Changing an antibody against a DUF86 protein

The starting design is an antibody Fv that sits across a mostly helical face of its target, a DUF86 domain-containing protein from a Candidatus Pacearchaeota archaeon. All structures here are predicted, and each outcome comes from comparing modelled interfaces, with nothing measured.

Target sequence: MKFDIDSFKKRYDQCKDKNRYQGVDKDIYRYYFKSSKNDLSKSQDELLSRNLFWSIVALDSSVSQFIHGISIEKSGLRPKSRVCAENLVFAEEFLSEDEYIVIQNIRELRNKAVYDALFRDDLDSSVIKGLMGQLEDIFIKFGVENDW

Starting design: VH: DVQLQESGPSLVKPSQTLSLTCSVTGDLRHIYGWSWIRKFPGNRLEYMGYVMTGGRTVYNPSLKSRISITRDTSKNQYYLDLNSVTTEDTATYYCANRRLEYWGQGTLVTVSA VL: DIVLTQSPATLSVTPGNSVSLSCRASQSVLNLLHWYQQKSHESPRLLIKAGGLLASGIPSRFSGSGSGTDFTLSINSVETEDFGMYFCQQSLLRIPTFGGGTKLEIK

Modelled complex:
Amino acid sequence: MKFDIDSFKKRYDQCKDKNRYQGVDKDIYRYYFKSSKNDLSKSQDELLSRNLFWSIVALDSSVSQFIHGISIEKSGLRPKSRVCAENLVFAEEFLSEDEYIVIQNIRELRNKAVYDALFRDDLDSSVIKGLMGQLEDIFIKFGVENDW
Amino acid sequence: DVQLQESGPSLVKPSQTLSLTCSVTGDLRHIYGWSWIRKFPGNRLEYMGYVMTGGRTVYNPSLKSRISITRDTSKNQYYLDLNSVTTEDTATYYCANRRLEYWGQGTLVTVSA
Amino acid sequence: DIVLTQSPATLSVTPGNSVSLSCRASQSVLNLLHWYQQKSHESPRLLIKAGGLLASGIPSRFSGSGSGTDFTLSINSVETEDFGMYFCQQSLLRIPTFGGGTKLEIK
């Protein structure tokens, strides 16, 4: 696996050429950060109840809201898809390789759980808890946990 | 791009507090956390804990309430306090960024009577 | 706690030959496994990130592979500057852990 900013810049340009971004008031990023915090809390609740599938689904939803929020806060652009949101935030270097690795692992784990019913029985609560802790540190770095 | 340097005493008596300073220079724009690691005789590495730029700390449970990591962001300095040391705390102590990409040179601290 | 077990403890090699170092985790760490080199009297140097990403400034003769619990560091055509200690480290947990190390020495 390779983090490649030039590849993100190319895909970001493709998203721009296809009108995949909407200019918005930057201040609405706060609603996205609030939503990402709420989804993280739901992921924590599901983990405590040992509902591992719903925990990872909520965790990935938290990530999605977060990267949309970062895009809006730093660029004033609301992406029209998760893929274009990722291309923007990594091409502009709003997020780093370390954040990309965490985000990719969460997305991949959620996708495996959605597509493979047998894999749902193989979900590991310690892996989800570890990824959740890493996302919590990212949220602290970017001020997601701040009062509104 | 980032340089770290540990400083502090090389000899500490049992039951005392080990206090070290990490001084950091360079391009800190993408550094959001600072950690302490130690290497025991015999090449065993132990991650001790970290402090985030905003002040949040996370400590290795094996150190319980003996450890404190603090910061002075105006001086770009980060501090380790390890209370109630014993000879088993003899190690080389390193500071590093949270990602463990940049490390200081290390400072040997011997705990003996 | 996630225990990382490195093998062998010591590996003797003639410069020019290739070697592989093993790191096994007590539970899955996904791809969140990193490799460090530490030469005598030096600090650790990051070699490989996330199981396979080459760190900045590291020669391409170093490569990493594996995911989950089993990881390998490979050094293709060992050079005299490569001798020293090699450690793996997991970053899945907020408090990472390190392997016990493999000493690479001249045969």
């Amino acid at each position: 696996m390779k983090f490649d900013i030039d590849s993100f810049k190319k895909r970001y340009d493709q998203c721009k050429d296809k009108n995949r971004y909407q200019g918005v008031d930057k201040d609405i990023y706060r609603y996205y950060f609030k939503s990402s915090k709420n989804d993280l809390s739901k992921s924590q609740d599901e983990l405590l109840s040992r509902n591992l599938f719903w925990s990872i689904v909520a965790l990935d939803s938290s990530v999605s809201q977060f990267i949309h929020g970062i895009s809006i806060e730093k660029s004033g652009l609301r992406p029209k898809s998760r893929v274009c949101a990722e291309n923007l935030v990594f091409a502009e270097e709003f997020l780093s390789e370390d954040e990309y690795i965490v985000i990719q692992n969460i997305r991949e784990l959620r996708n495996k759980a959605v597509y493979d019913a047998l894999f749902r029985d193989d979900l590991d609560s310690s892996v989800i808890k570890g990824l959740m802790g890493q996302l919590e540190d990212i949220f602290i770095k970017f001020g997601v946990e701040n009062d509104w | 791009d980032v340089q770290l340097q540990e400083s502090g005493p090389s000899l500490v008596k049992p039951s005392q507090t080990l206090s070290l300073t990490c001084s950091v220079t360079g391009d800190l724009r993408h550094i959001y956390g600072w950690s302490w690691i130690r290497k025991f005789p015999g090449n065993r590495l132990e991650y001790m804990g970290y402090v985030m730029t905003g002040g949040r700390t996370v400590y290795n449970p094996s150190l319980k309430s003996r450890i404190s990591i603090t910061r002075d962001t105006s001086k770009n300095q980060y501090y380790l306090d390890l209370n109630s040391v014993t000879t088993e705390d003899t190690a080389t102590y390193y500071c590093a960024n949270r990602r463990l990409e940049y490390w200081g040179q290390g400072t040997l601290v011997t705990v003996s009577a | 706690d996630i225990v990382l077990t490195q093998s062998p403890a010591t590996l003797s090699v003639t410069p020019g030959n290739s070697v592989s170092l093993s790191c096994r985790a007590s539970q899955s760490v996904l791809n969140l496994l990193h490799w460090y080199q530490q030469k005598s009297h030096e600090s650790p140097r990051l070699l490989i990130k996330a199981g396979g990403l080459l760190a900045s400034g590291i020669p391409s003769r170093f490569s990493g592979s594996g995911s989950g619990t089993d990881f390998t560091l490979s050094i293709n055509s060992v050079e005299t500057e490569d001798f020293g200690m090699y450690f793996c480290q997991q970053s899945l947990l907020r408090i990472p852990t390190f392997g016990g190390g493999t000493k690479l020495e001249i045969k």

Numbering runs sequentially along each chain, and antibody residues are marked heavy or light. Light Leu30 and Leu92 rest on the target's Val127 and Leu131, while light Ala50 meets target Ile101. Target Asp137 forms salt bridges with heavy Arg56, heavy Arg98 and light Arg94, and a hydrogen bond with heavy Tyr50. Each variant is built on the best design so far, the incumbent, and compared with it.

Q: What happens with aspartate in place of light Leu53, proline in place of light Leu92 and arginine in place of light Leu93?

A: Predicted affinity decreases sharply. Light Leu92 covers target Val127, Gly130 and Leu131 and makes a backbone hydrogen bond to Gln134, whereas the other leucines only graze the target. The variant cannot be placed reliably, so its contacts are unknown. Proline may distort the loop, but no change can be singled out.

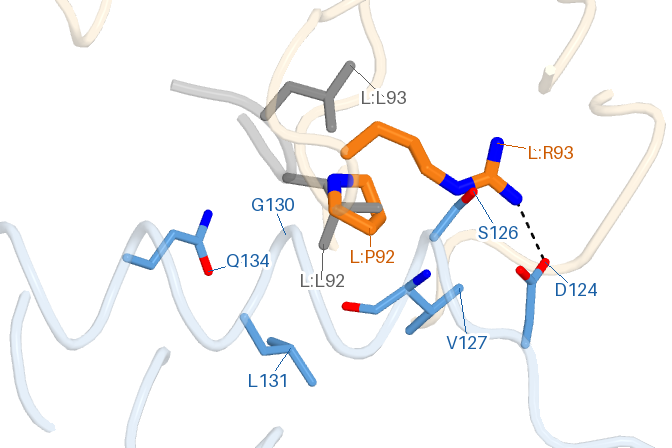
Light Leu92 to proline and Leu93 to arginine near target Val127, Leu131 and Gln134, with old side chains gray, new ones orange and target residues blue. The close-ups each come from a single predicted structure, whose polar contacts are dashed; a bond that most other predictions lack is treated as absent in the text.

Q: How does arginine in place of heavy Tyr50 fare?

A: It underperforms in silico. The hydrogen bond to target Asp137 becomes a salt bridge, but light Arg94 loses its hydrogen bond to the target's Gly133 backbone and its packing against Glu136. Another arginine may crowd a site already rich in positive charge.

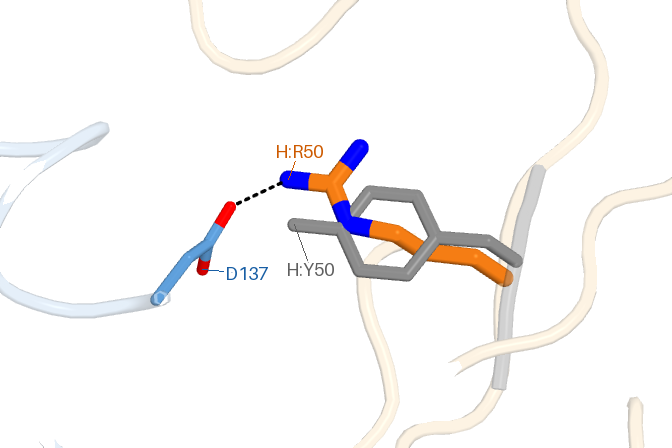
Heavy Tyr50 to arginine, beside target Asp137.

Q: What about tyrosine in place of light Leu30?

A: This is predicted to weaken binding greatly. The leucine, in CDR-L1, fits against target Asn105, Val127 and Leu131, and with tyrosine no dependable arrangement of the complex emerges. The larger, hydroxyl-tipped ring may not fit this mostly nonpolar patch.

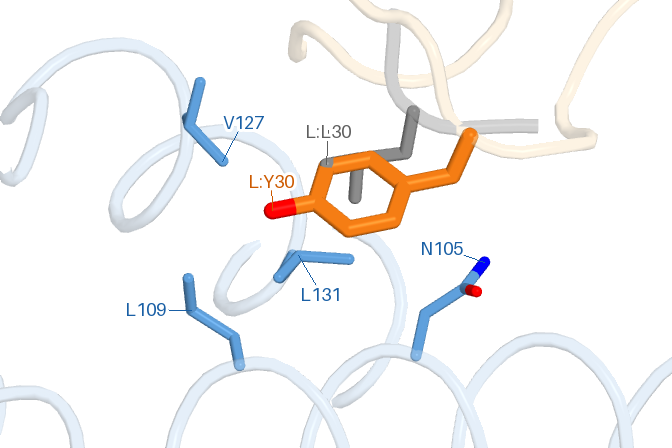
Light Leu30 to tyrosine, among target Asn105, Leu109, Val127 and Leu131.

Q: What follows from phenylalanine in place of light Ala50, glutamine in place of light Leu92 and lysine in place of light Arg94?

A: The variant is far inferior by the score, and the starting design remains the incumbent. The original residues meet target Ile101, the Val127 patch and the acidic Glu136 and Asp137, respectively. Where their replacements sit is uncertain. Added bulk, lost hydrophobic surface or the missing guanidinium group could each contribute.

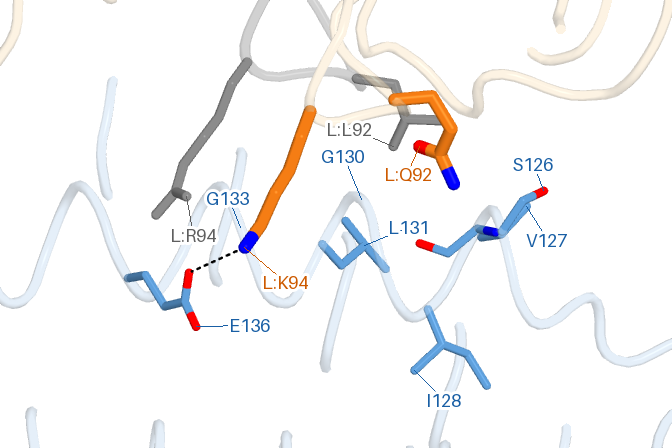
Light Leu92 to glutamine and Arg94 to lysine, near target Val127, Leu131, Gly133 and Glu136.

Q: What does lysine in place of heavy Arg98 do?

A: Predicted affinity increases, and this variant becomes the incumbent. The CDR-H3 lysine keeps the salt bridge to target Asp137 and now also packs against that residue. Its smaller charged tip may fit more easily among the groups surrounding the aspartate.

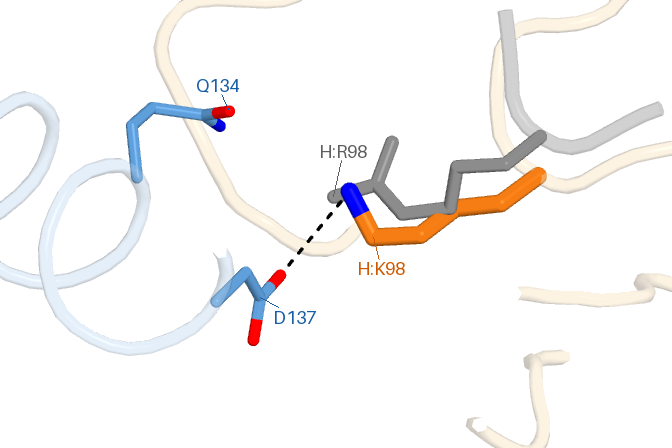
Heavy Arg98 to lysine, with target Gln134 and Asp137.

Q: How about tyrosine in place of heavy Arg99, with histidine in place of light Asn31?

A: The pair outperforms the incumbent in silico and is carried forward. Heavy Tyr99 stays against target Asp98 but gives up the salt bridge. Where the asparagine hydrogen-bonds to target Asn105, light His31 lies against Met1 and Asn105, with a backbone hydrogen bond to the latter and a hydrogen bond to Glu108. Light Leu32, Lys49 and Leu53 also gain packing on target Asn105, Ile101 and Met1, respectively. A closer light-chain fit may explain the gain, though neither change is tested alone.

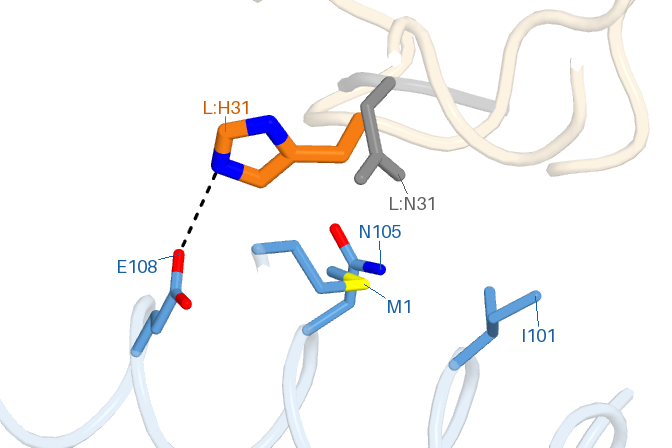
Light Asn31 to histidine, near target Met1, Ile101, Asn105 and Glu108.

Q: What comes of lysine in place of heavy Glu101, threonine in place of light His31 and methionine in place of light Leu53?

A: Together they are predicted to strengthen binding, and all enter the incumbent. Heavy Glu101 lies near the similarly charged target Asp98, so lysine may relieve repulsion, despite making no stable contact itself. Light Thr31 trades the hydrogen bond to target Glu108 for another to Asn105. Light Met53 keeps the leucine's contacts with target Met1, Glu97 and Ile101, and reaches Phe3 instead of Lys2, a natural partner for a flexible nonpolar side chain. The credit cannot be divided among them.

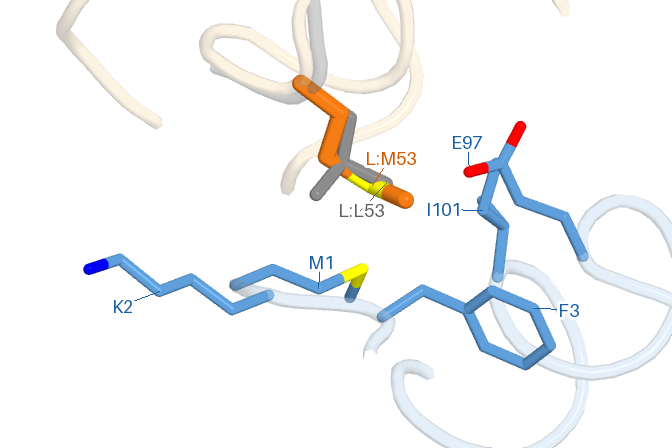
Light Leu53 to methionine, with target Met1, Lys2, Phe3, Glu97 and Ile101.

Q: What is the effect of asparagine in place of heavy Tyr32?

A: Predicted affinity is about unchanged, so the incumbent stays. The CDR-H1 asparagine still lies against target Lys141 and adds hydrogen bonds to it and Glu99. Other heavy-chain contacts form, while light Thr31 loses its packing on target Met1. The new hydrogen bonds may merely repay the cost of displacing water.

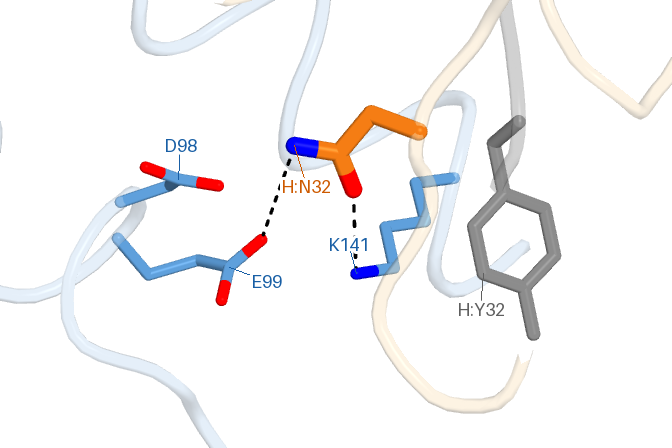
Heavy Tyr32 to asparagine, near target Asp98, Glu99 and Lys141.

Q: And aspartate in place of light Leu93?

A: It ties with the incumbent by the score and is not kept. Either residue makes a backbone hydrogen bond to target Gln134, which probably explains why the side chain matters little in this swap.

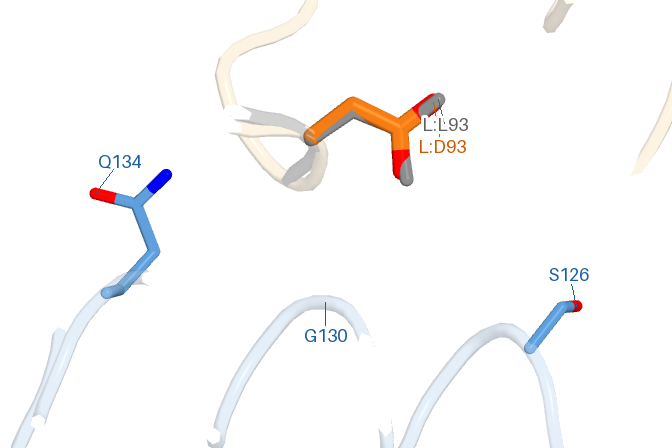
Light Leu93 to aspartate, with target Ser126, Gly130 and Gln134.

Q: How does leucine in place of heavy Met52 compare?

A: It performs about equally in silico, and methionine stays. Both side chains reach from CDR-H2 to target Ile140, apparently offering similar nonpolar surface.

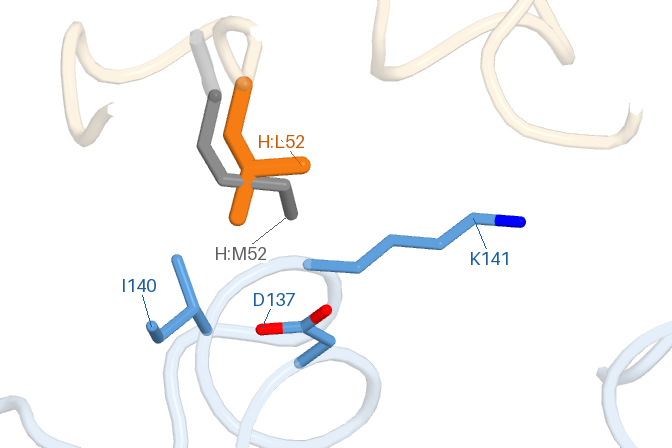
Heavy Met52 to leucine, beside target Asp137, Ile140 and Lys141.

Q: What happens with asparagine in place of heavy Gly54 and glutamate in place of light Ala55?

A: Binding is predicted to stay much the same, and neither is adopted. The original residues have no consistent target contact. Heavy Asn54 now touches target Ile140 and heavy Met52 meets Asp137, but light Glu55 brings negative charge near target Glu97. These effects may cancel, or each may be small.

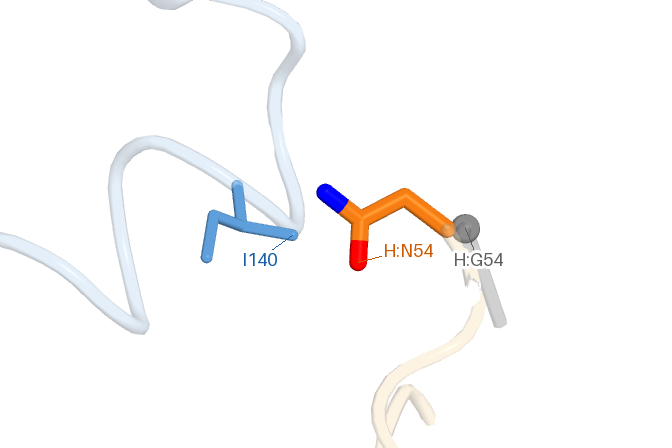
Heavy Gly54 to asparagine, next to target Ile140.

Q: What about lysine in place of heavy Ile31, leucine in place of heavy Met52 and alanine in place of light Gly51?

A: The variant is level by the score, leaving the incumbent in place. Heavy Lys31 only brushes target Lys141, and light Ala51, like the glycine and isoleucine being replaced, has no lasting contact. Heavy Leu52 meets target Asp137 as well as Ile140, while light Thr31 slips off Met1. These adjustments seem too peripheral to matter much.

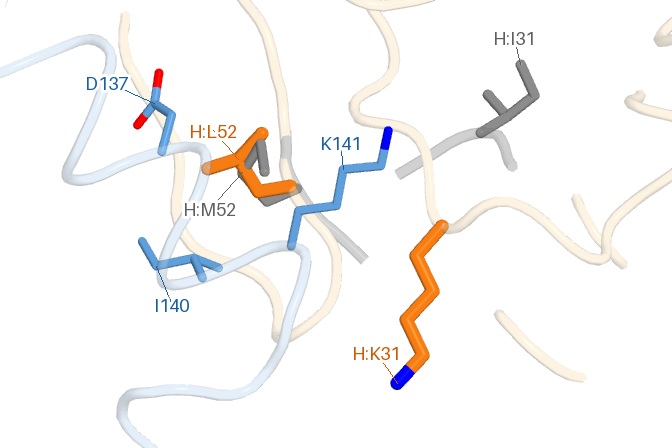
Heavy Met52 to leucine and Ile31 to lysine, near target Asp137, Ile140 and Lys141.

Q: What results from asparagine in place of heavy Tyr32, lysine in place of heavy Arg56 and arginine in place of heavy Lys98?

A: Predicted affinity hardly moves, and the incumbent holds. Heavy Arg56 by now only packs against target Ile140, and lysine there adds a salt bridge to Asp137. Heavy Arg98 keeps its own bridge, but packing on that aspartate shifts from heavy positions 98 and 50 to heavy Met52. Heavy Asn32 stays on target Lys141. The new bridge might offset the reversal of the earlier lysine gain.

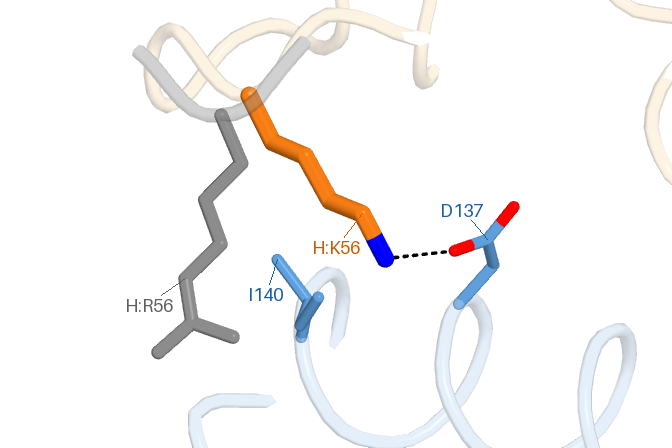
Heavy Arg56 to lysine, with target Asp137 and Ile140.

Q: How do leucine in place of heavy Met52 and asparagine in place of heavy Gly54 behave together?

A: They roughly match the incumbent in silico and are left behind. Leucine preserves the contact with target Ile140, and asparagine adds one that glycine lacks. Covering more of that isoleucine appears to offer little.

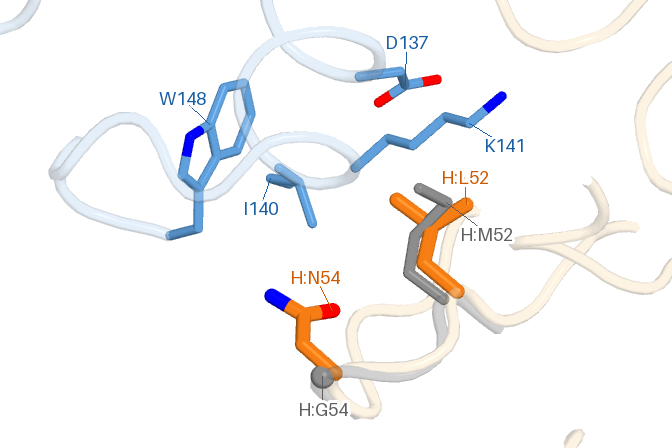
Heavy Met52 to leucine and Gly54 to asparagine, near target Asp137, Ile140, Lys141 and Trp148.

Q: What follows from aspartate in place of heavy Tyr32, asparagine in place of light Ser91 and lysine in place of light Leu92?

A: The variant underperforms by a wide margin in silico. Heavy Asp32 still meets target Lys141, and light Asn91 retains the backbone hydrogen bond to target Gln134. Light Lys92 keeps target Val127 but loses Gly130, Leu131 and its backbone bond to Gln134. Putting charge on this nonpolar patch is a plausible cause, although that change is not isolated.

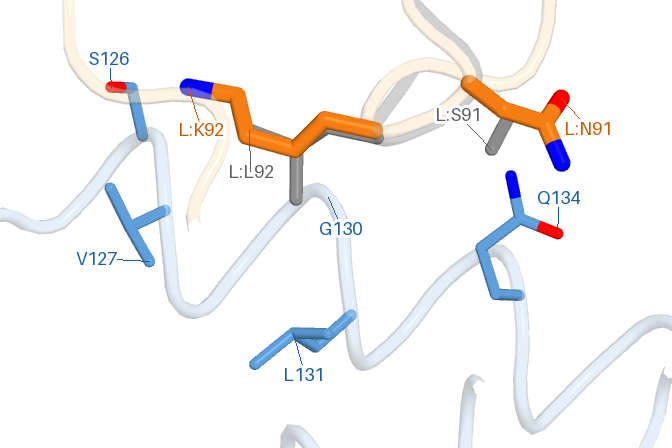
Light Leu92 to lysine and Ser91 to asparagine, with target Val127, Gly130, Leu131 and Gln134.

The best design overall is the seventh variant, far superior to the start by the score and with a confidently predicted interface. It carries heavy Lys98, Tyr99 and Lys101, and light Thr31 and Met53.

Final design: VH: DVQLQESGPSLVKPSQTLSLTCSVTGDLRHIYGWSWIRKFPGNRLEYMGYVMTGGRTVYNPSLKSRISITRDTSKNQYYLDLNSVTTEDTATYYCANKYLKYWGQGTLVTVSA VL: DIVLTQSPATLSVTPGNSVSLSCRASQSVLTLLHWYQQKSHESPRLLIKAGGMLASGIPSRFSGSGSGTDFTLSINSVETEDFGMYFCQQSLLRIPTFGGGTKLEIK

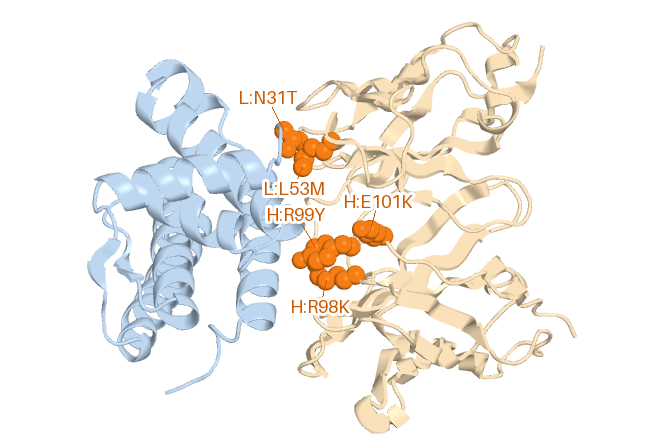
The whole final complex, with the target pale blue, the antibody pale orange and side chains that differ from the start as orange spheres.

The predictions favor leucines at light 30 and 92 over the target's Val127 and Leu131. Every variant replacing either fares far worse, though only light 30 is changed alone. Around target Asp137, they favor lysine at heavy 98 and a neutral tyrosine at heavy 50, with light Arg94 retained. Toward the target's N-terminus, Ile101 and Asn105, they favor a small polar threonine at light 31 and a flexible methionine at light 53, alongside tyrosine at heavy 99 and no acid at heavy 101 near target Asp98. These last preferences are seen only in combination.

Heavy 32, 52 and 54 and light 93 tolerate some changes without predicted gain. The things to avoid appear to be a bulky ring or a charge on the Val127 patch, and an extra arginine at heavy 50 beside target Asp137.